Engineer: The target is an Ig-like C2-type domain of human cardiac myosin-binding protein C: PIGLFVMRPQDGEVTVGGSITFSARVAGASLLKPPVVKWFKGKWVDLSSKVGQHLQLHDSYDRASKVYLFELHITDAQPAFTGSYRCEVSTKDKFDCSNFNLTV

The starting antibody Fv, numbered sequentially along each chain, is: VH: EVQLVESGGGLVQPGGSLRLSCAASGFTVSRYYMNWVRQAPGKGLEWVGQIYYLFLDTTTHYAESVKGRFTISRDDSKNSLYLQMNSLKTEDTAVYYCARETEYGEPGMDYWGQGTTVTVSS VL: DIVMTQTPLSLSVTPGQPASISCKSSQSLLYKYHDDYLNWVLQKPGQSPQRLIYEVSNRVSGVPDRFSGSGSGTDFTLKISRVEAEDVGVYYCMQDKGFKTFGQGTKLEIK

Predicted complex (target, then binder):
Amino acid sequence: PIGLFVMRPQDGEVTVGGSITFSARVAGASLLKPPVVKWFKGKWVDLSSKVGQHLQLHDSYDRASKVYLFELHITDAQPAFTGSYRCEVSTKDKFDCSNFNLTV
Amino acid sequence: EVQLVESGGGLVQPGGSLRLSCAASGFTVSRYYMNWVRQAPGKGLEWVGQIYYLFLDTTTHYAESVKGRFTISRDDSKNSLYLQMNSLKTEDTAVYYCARETEYGEPGMDYWGQGTTVTVSS
Amino acid sequence: DIVMTQTPLSLSVTPGQPASISCKSSQSLLYKYHDDYLNWVLQKPGQSPQRLIYEVSNRVSGVPDRFSGSGSGTDFTLKISRVEAEDVGVYYCMQDKGFKTFGQGTKLEIK
């Protein structure tokens, strides 16, 4: 029951050529430093190395709620993007992850 | 009816070069992780490398034992995978398999070719 | 590289009897609290390798239920509850937490 996510990314569907955003929210009130987030396709493809025309990563922080928002934006979706994805969140002494699927 | 058919194996001297092909049918090669795995005579399986295409980027990875000598490539118009082997050594003697890998459904290397034999000998 | 060590390397079994194969990794395959990186592959005589079990314990479709996988961390086991003639071949464990590596293989024969 104790994890790092306030909101986990959900499975998504998008048509070829369409756009979709996956989101994760992490509570920041008790954190000394921002959490580190990594997005993967499958077991080991770190998506930070794939940022470009089809993929962007965005982070933001809401000072009022003290919640971090992490987003994975996919545009001009291709059938090859279909598959399993994972969002990993790390703090100084904790780790959590959430799996989700994209269907194109 | 997914099929993978390797070809191009043969006898070659140490220091020589050889190019293996893997012809795929029943699926589109660029939609999957594709692997080369080899098996020396009387020995176990050894992963050689992989290639995949994602987000407009082609990525390859190689086992340390072949890095710098072997190159994996793909020809989407022929739905084929290639292994270019340079500076061959006697320890490269093996049956070479191409294998498709999926991360959807039941993950892993789900289809393997029949293999092609490479012999590196003087 | 993560080294995978199988025992025994050879196993001769009377039909109908159980068989057990051990696989040990040089590093934990547990990623945080997940151990989804251990697979089993079978190579029957004269054939190409084929998947048997993925993610430690899940049988690939078409694999008989007499095959079961278990384990966590560094220690994994494949069991065959009743060996049949068609089970002859070499069994490999394989990890893909890092770049894929295989165990040495365990040759199963009928006695």

Analyst: All structures and outcomes here are computed predictions, not measurements.

Engineer: Should the light-chain E55Q candidate be expected to bind worse than the starting design?

Analyst: Yes, it is predicted to bind worse, so Glu55 stays. This CDR-L2 residue only grazes target Lys43, and with glutamine there is no reliable pose. Removing a negative charge near that lysine may cost a longer-range attraction.

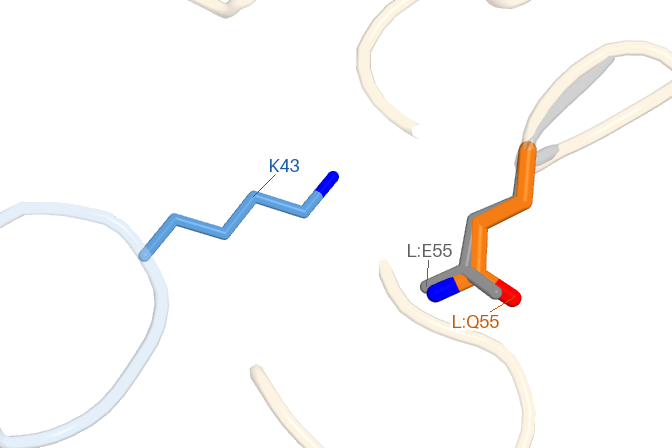
Light-chain E55Q is overlaid on the earlier pose near target Lys43, with the old side chain gray, the new one orange and the target residue blue. Each close-up shows one of several predicted models, with close polar atoms joined by dashes; only those that persist from model to model count as bonds in the text.

Engineer: Does heavy-chain E103D hold onto the target as well in the predictions?

Analyst: Yes, it is predicted to hold even better, and becomes the best design so far. In CDR-H3, aspartate keeps glutamate's packing and hydrogen bond to the backbone of target Gly42, and adds a salt bridge to target Lys41. The shorter side chain probably places the charge more suitably. Elsewhere, heavy-chain Tyr104 gains contact with target Asn101, while heavy-chain Gln50 leaves target Trp44.

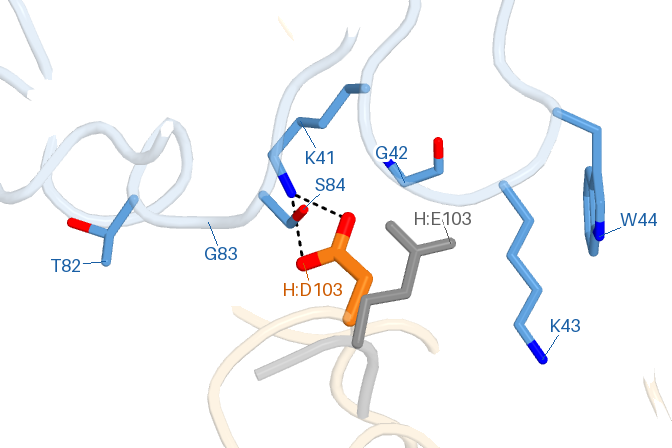
Heavy-chain E103D is shown with target Lys41, Gly42 and Ser84.

Engineer: How does heavy-chain R31D + light-chain H34I fare?

Analyst: It fares better in the predictions, and both substitutions carry forward. Asp31 in CDR-H1 rests against target Pro79 and Ala80, as arginine did. In CDR-L1, His34 touched target Arg86, whereas the nonpolar Ile34 meets target Cys97. Heavy-chain Leu54 also picks up target Ala80. Since the substitutions arrive together, neither can take the credit alone.

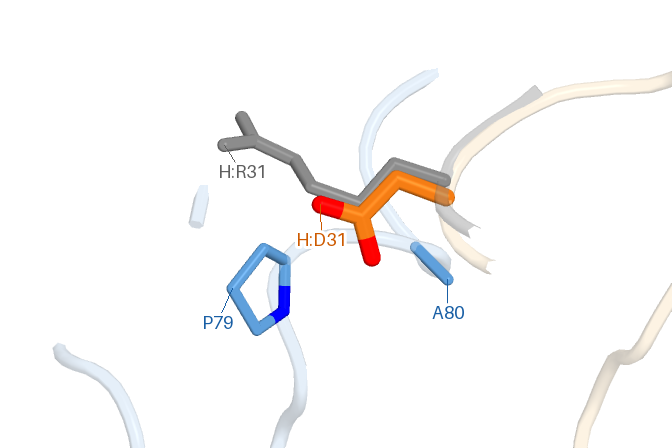
Heavy-chain R31D is shown beside target Pro79 and Ala80.

Engineer: Would heavy-chain L54Y be expected to outcompete the best design so far?

Analyst: No, it is predicted to lose by a wide margin. Tyrosine at this CDR-H2 position touches target Lys41 and Ala80, just as leucine does. However, heavy-chain Asp31 loses target Pro79, and heavy-chain Phe55 loses target His54. The larger ring may push its neighbours out of place.

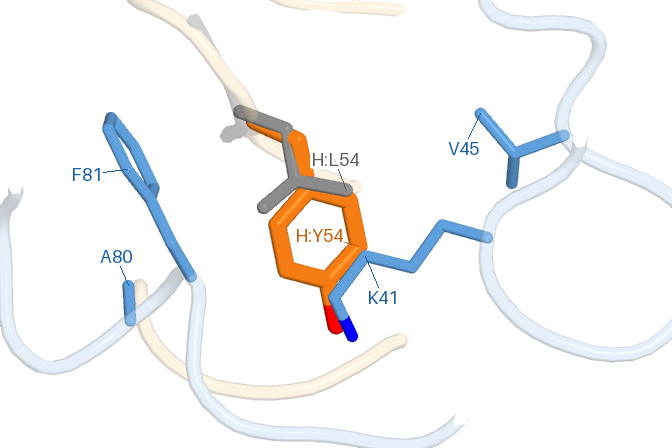
Heavy-chain L54Y is shown among target Lys41, Val45, Ala80 and Phe81.

Engineer: Does heavy-chain D103T compromise predicted binding?

Analyst: Yes, predicted binding suffers severely. Asp103 pairs with target Lys41 and hydrogen-bonds to the backbone of target Gly42, while the threonine candidate has no dependable pose. Both glutamate and aspartate support a modelled interface, which suggests that the negative charge matters here.

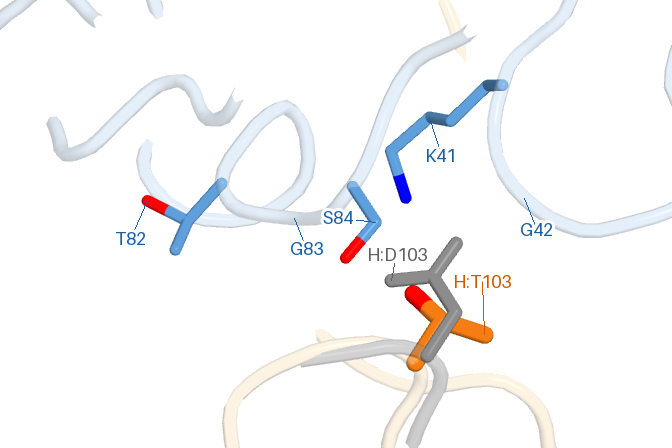
Heavy-chain D103T is shown with target Lys41, Gly42 and Ser84.

Engineer: True or false: light-chain Y37R weakens predicted binding.

Analyst: True, it is predicted to become far weaker. Tyr37 in CDR-L1 lies against target Lys43, but the arginine candidate cannot be placed with confidence. Repulsion between the positive side chains is a plausible cause.

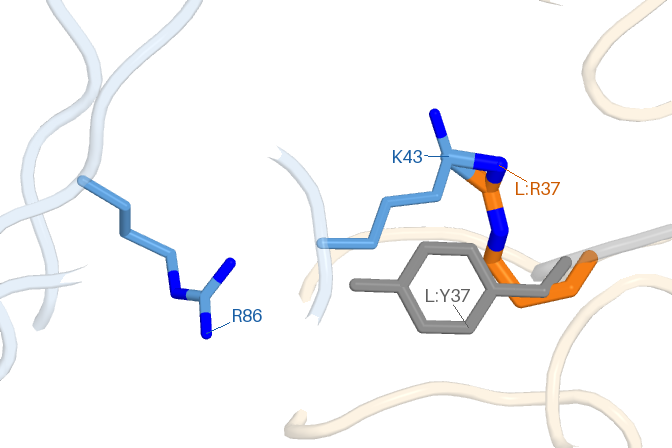
Light-chain Y37R is shown with target Lys43 and Arg86.

Engineer: Should we expect heavy-chain F55V to bind worse than the best design so far?

Analyst: Yes, the prediction is much worse. Phe55 in CDR-H2 nestles among target Leu47, Lys50, His54, Leu55 and Phe81. Valine keeps most of these but no longer reaches Leu47. Heavy-chain Asp31 and Leu54 also lose target Ala80, and heavy-chain Asp57 loses its packing against target Lys50. Valine seems too small to fill this largely hydrophobic pocket.

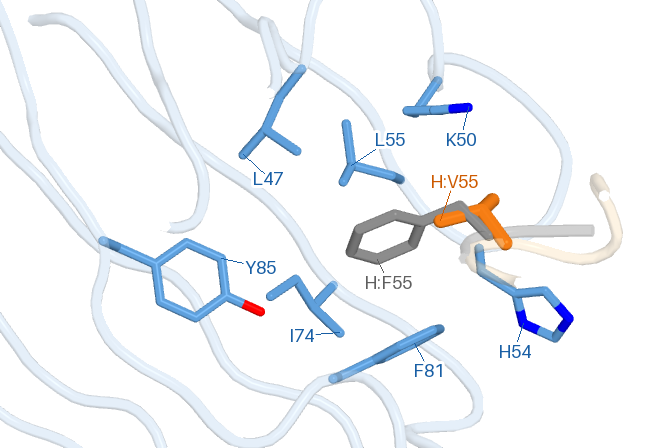
Heavy-chain F55V is shown among target Leu47, Lys50, His54, Leu55 and Phe81.

Engineer: Does heavy-chain Y104W hold on as well in the predictions?

Analyst: No, it is predicted to hold less well. Tyr104 in CDR-H3 covers target Thr82, Gly83 and Asn101 and hydrogen-bonds to target Thr103. Tryptophan retains only Thr82 and Gly83, and heavy-chain Asp103 loses its hydrogen bond to target Gly42. The site probably suits tyrosine's narrower ring and terminal hydroxyl.

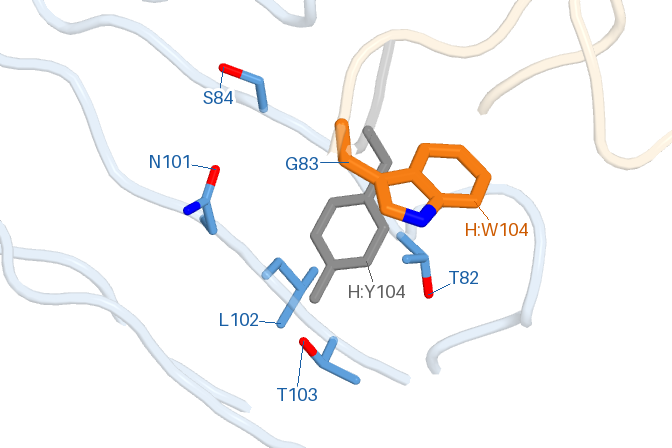
Heavy-chain Y104W is shown with target Thr82, Gly83, Asn101 and Thr103.

Engineer: How does heavy-chain Y33E compare with the best design so far?

Analyst: It fares about equally in the predictions, so Tyr33 stays. In that design, this CDR-H1 tyrosine only brushes target Lys41 and Val45, and glutamate just brushes Val45. Heavy-chain Asp103 gains a hydrogen bond to the backbone of target Ser84, while heavy-chain Leu54 loses target Ala80. The ring's marginal contact may explain why such a different side chain is tolerated.

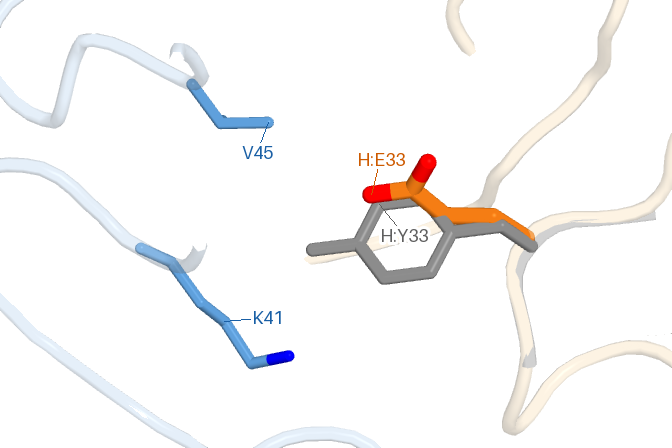
Heavy-chain Y33E is shown near target Lys41 and Val45.

Engineer: Would heavy-chain D31K be expected to outcompete the best design so far?

Analyst: No, it is predicted to lose. Lysine still touches target Pro79 and Ala80, but heavy-chain Leu54 loses Ala80, and light-chain Lys97 loses its backbone hydrogen bond to target Trp44. The local contacts do not explain the result. A preference for aspartate over long, positive side chains would fit both this candidate and the earlier paired replacement of arginine.

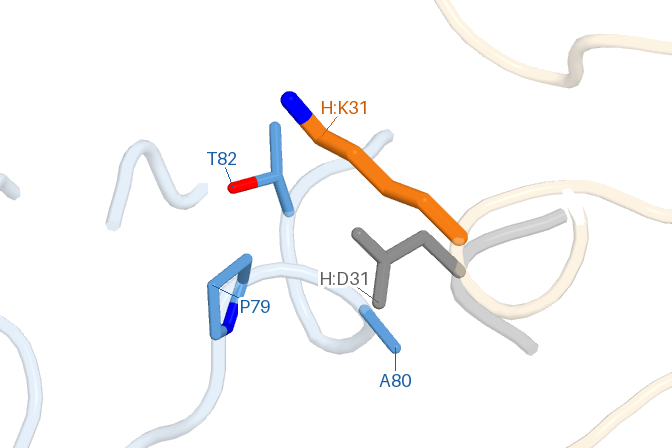
Heavy-chain D31K is shown with target Pro79, Ala80 and Thr82.

Engineer: Does light-chain Y37D compromise predicted binding?

Analyst: No, it is predicted to roughly match the best design so far, which keeps Tyr37. Aspartate preserves the contact with target Lys43 and adds a salt bridge. Light-chain Glu55 also pairs with that lysine, but light-chain Asp96 lets go of it. The lysine appears to trade partners for little net gain. Set beside the arginine result, this suggests that the position tolerates negative charge much better than positive.

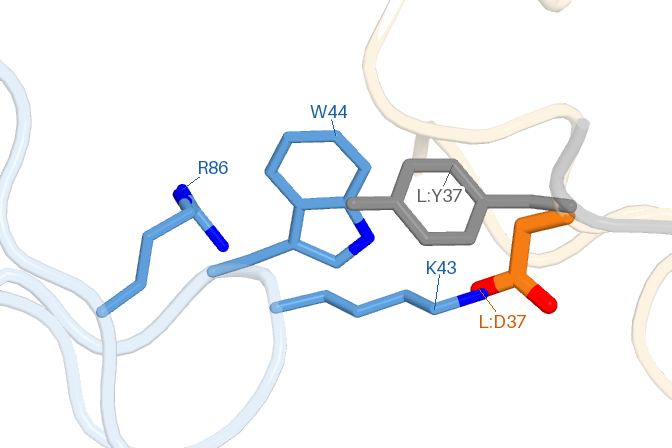
Light-chain Y37D is shown with target Lys43, Trp44 and Arg86.

Engineer: True or false: light-chain K32R makes for a weaker predicted binder.

Analyst: False, it is predicted to be stronger and becomes the best design so far. Both side chains at this CDR-L1 position lie against target Phe95, so the contacts show no clear cause. Arginine's flat, charged end may sit more favorably against the aromatic ring.

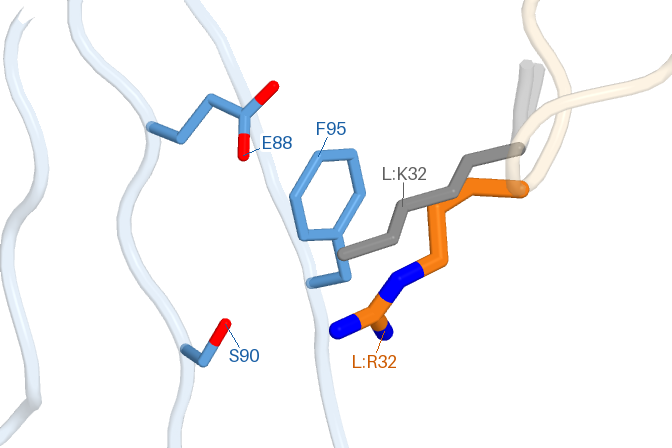
Light-chain K32R is shown with target Glu88, Ser90 and Phe95.

Engineer: Is heavy-chain L56G expected to bind worse than that design?

Analyst: No, it is expected to bind better, and the substitution carries forward. Leu56 in CDR-H2 leans on target Gln53 and His54, whereas glycine hardly reaches His54. Heavy-chain Tyr33 loses target Val45, but heavy-chain Tyr53 now meets target Gln78 and Ala80 and hydrogen-bonds to Gln78. Glycine's small size and backbone freedom may let the loop settle into a better position.

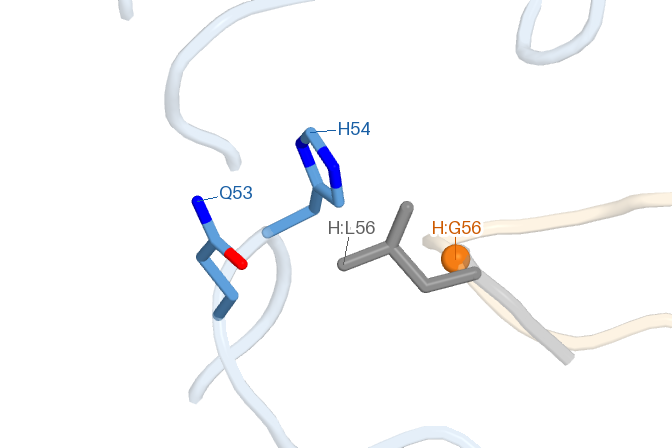
Heavy-chain L56G is shown beside target Gln53 and His54.

Engineer: Does light-chain D96E keep the same predicted hold on the target?

Analyst: Yes, it is predicted to hold about as well, so Asp96 stays. This CDR-L3 aspartate forms a salt bridge with target Lys43 and a backbone hydrogen bond to target Trp44. Glutamate keeps only the packing against Lys43. Meanwhile, light-chain Glu55 takes up a salt bridge with that lysine and light-chain Ile34 gains contact with target Cys97, which may compensate.

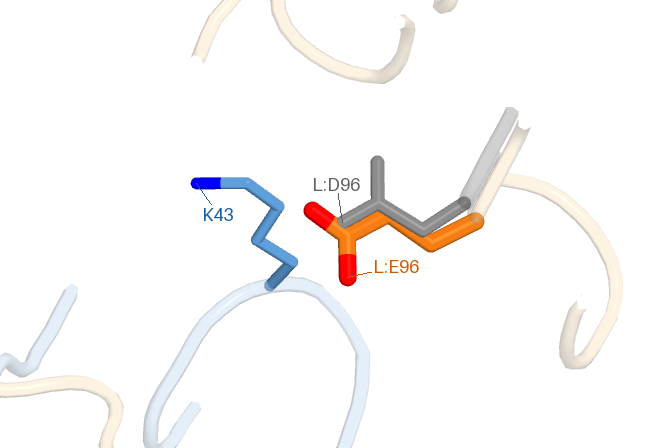
Light-chain D96E is shown beside target Lys43.

Engineer: How does heavy-chain D57T + light-chain Y37F fare?

Analyst: It comes out about level in the predictions, and neither substitution is kept. In CDR-H2, Thr57 gives up aspartate's salt bridge and only skims target Lys50. Light-chain Phe37 keeps tyrosine's contacts with target Lys43 and Trp44, although light-chain Asp96 loses its backbone hydrogen bond to Trp44. Neither the salt bridge nor the hydroxyl looks essential, but the pairing could hide opposing effects.

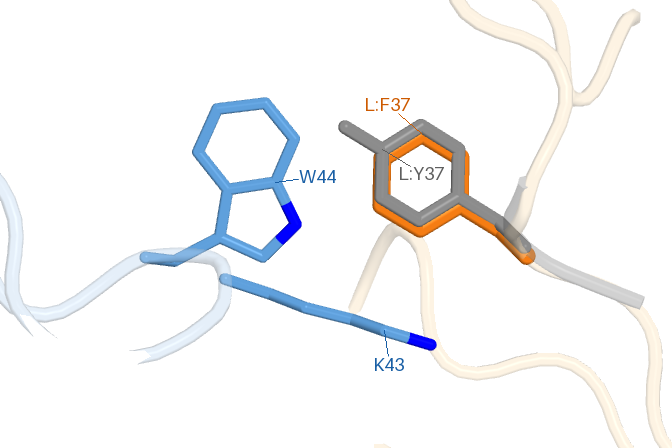
Light-chain Y37F is shown with target Lys43 and Trp44.

Engineer: Which design ranks best overall?

Analyst: The one with heavy-chain R31D + L56G + E103D and light-chain K32R + H34I. It ranks far above the start and has a confidently predicted interface. Its sequence is: VH: EVQLVESGGGLVQPGGSLRLSCAASGFTVSDYYMNWVRQAPGKGLEWVGQIYYLFGDTTTHYAESVKGRFTISRDDSKNSLYLQMNSLKTEDTAVYYCARETDYGEPGMDYWGQGTTVTVSS VL: DIVMTQTPLSLSVTPGQPASISCKSSQSLLYRYIDDYLNWVLQKPGQSPQRLIYEVSNRVSGVPDRFSGSGSGTDFTLKISRVEAEDVGVYYCMQDKGFKTFGQGTKLEIK

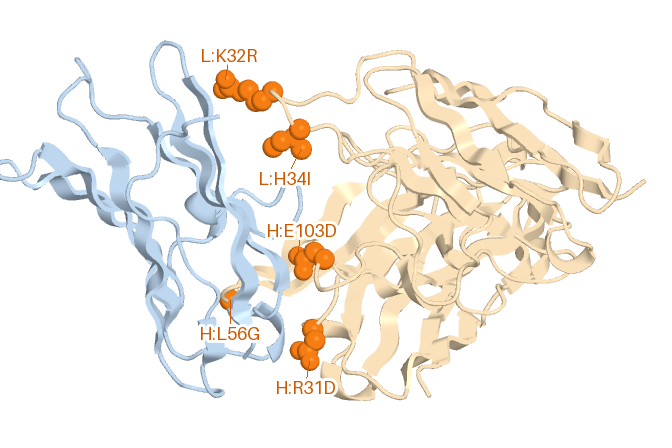
The whole final complex is shown with the target pale blue, the binder pale orange and the side chains that differ from the start as orange spheres.

Engineer: What does this target want from a binder?

Analyst: The predictions favor acidic partners for target Lys41 and Lys43. Lys41 is best served by the short heavy-chain Asp103. Lys43 sits by light-chain Tyr37, Glu55 and Asp96, and can switch acidic partners at little apparent cost.

They also favor aromatic rings of a particular size: heavy-chain Phe55 in the pocket around target Leu47 and Phe81, and heavy-chain Tyr104 reaching target Thr103. Around these, the preferred residues are heavy-chain Asp31, Leu54 and Gly56, with light-chain Arg32 against target Phe95. Heavy-chain position 33 tolerates glutamate, and light-chain position 37 accepts aspartate or, in a paired change, phenylalanine.

The largest predicted penalties come from tyrosine at heavy-chain 54, valine at heavy-chain 55, threonine at heavy-chain 103 and arginine at light-chain 37. The predictions also argue against tryptophan at heavy-chain 104, lysine at heavy-chain 31 and neutralizing light-chain Glu55.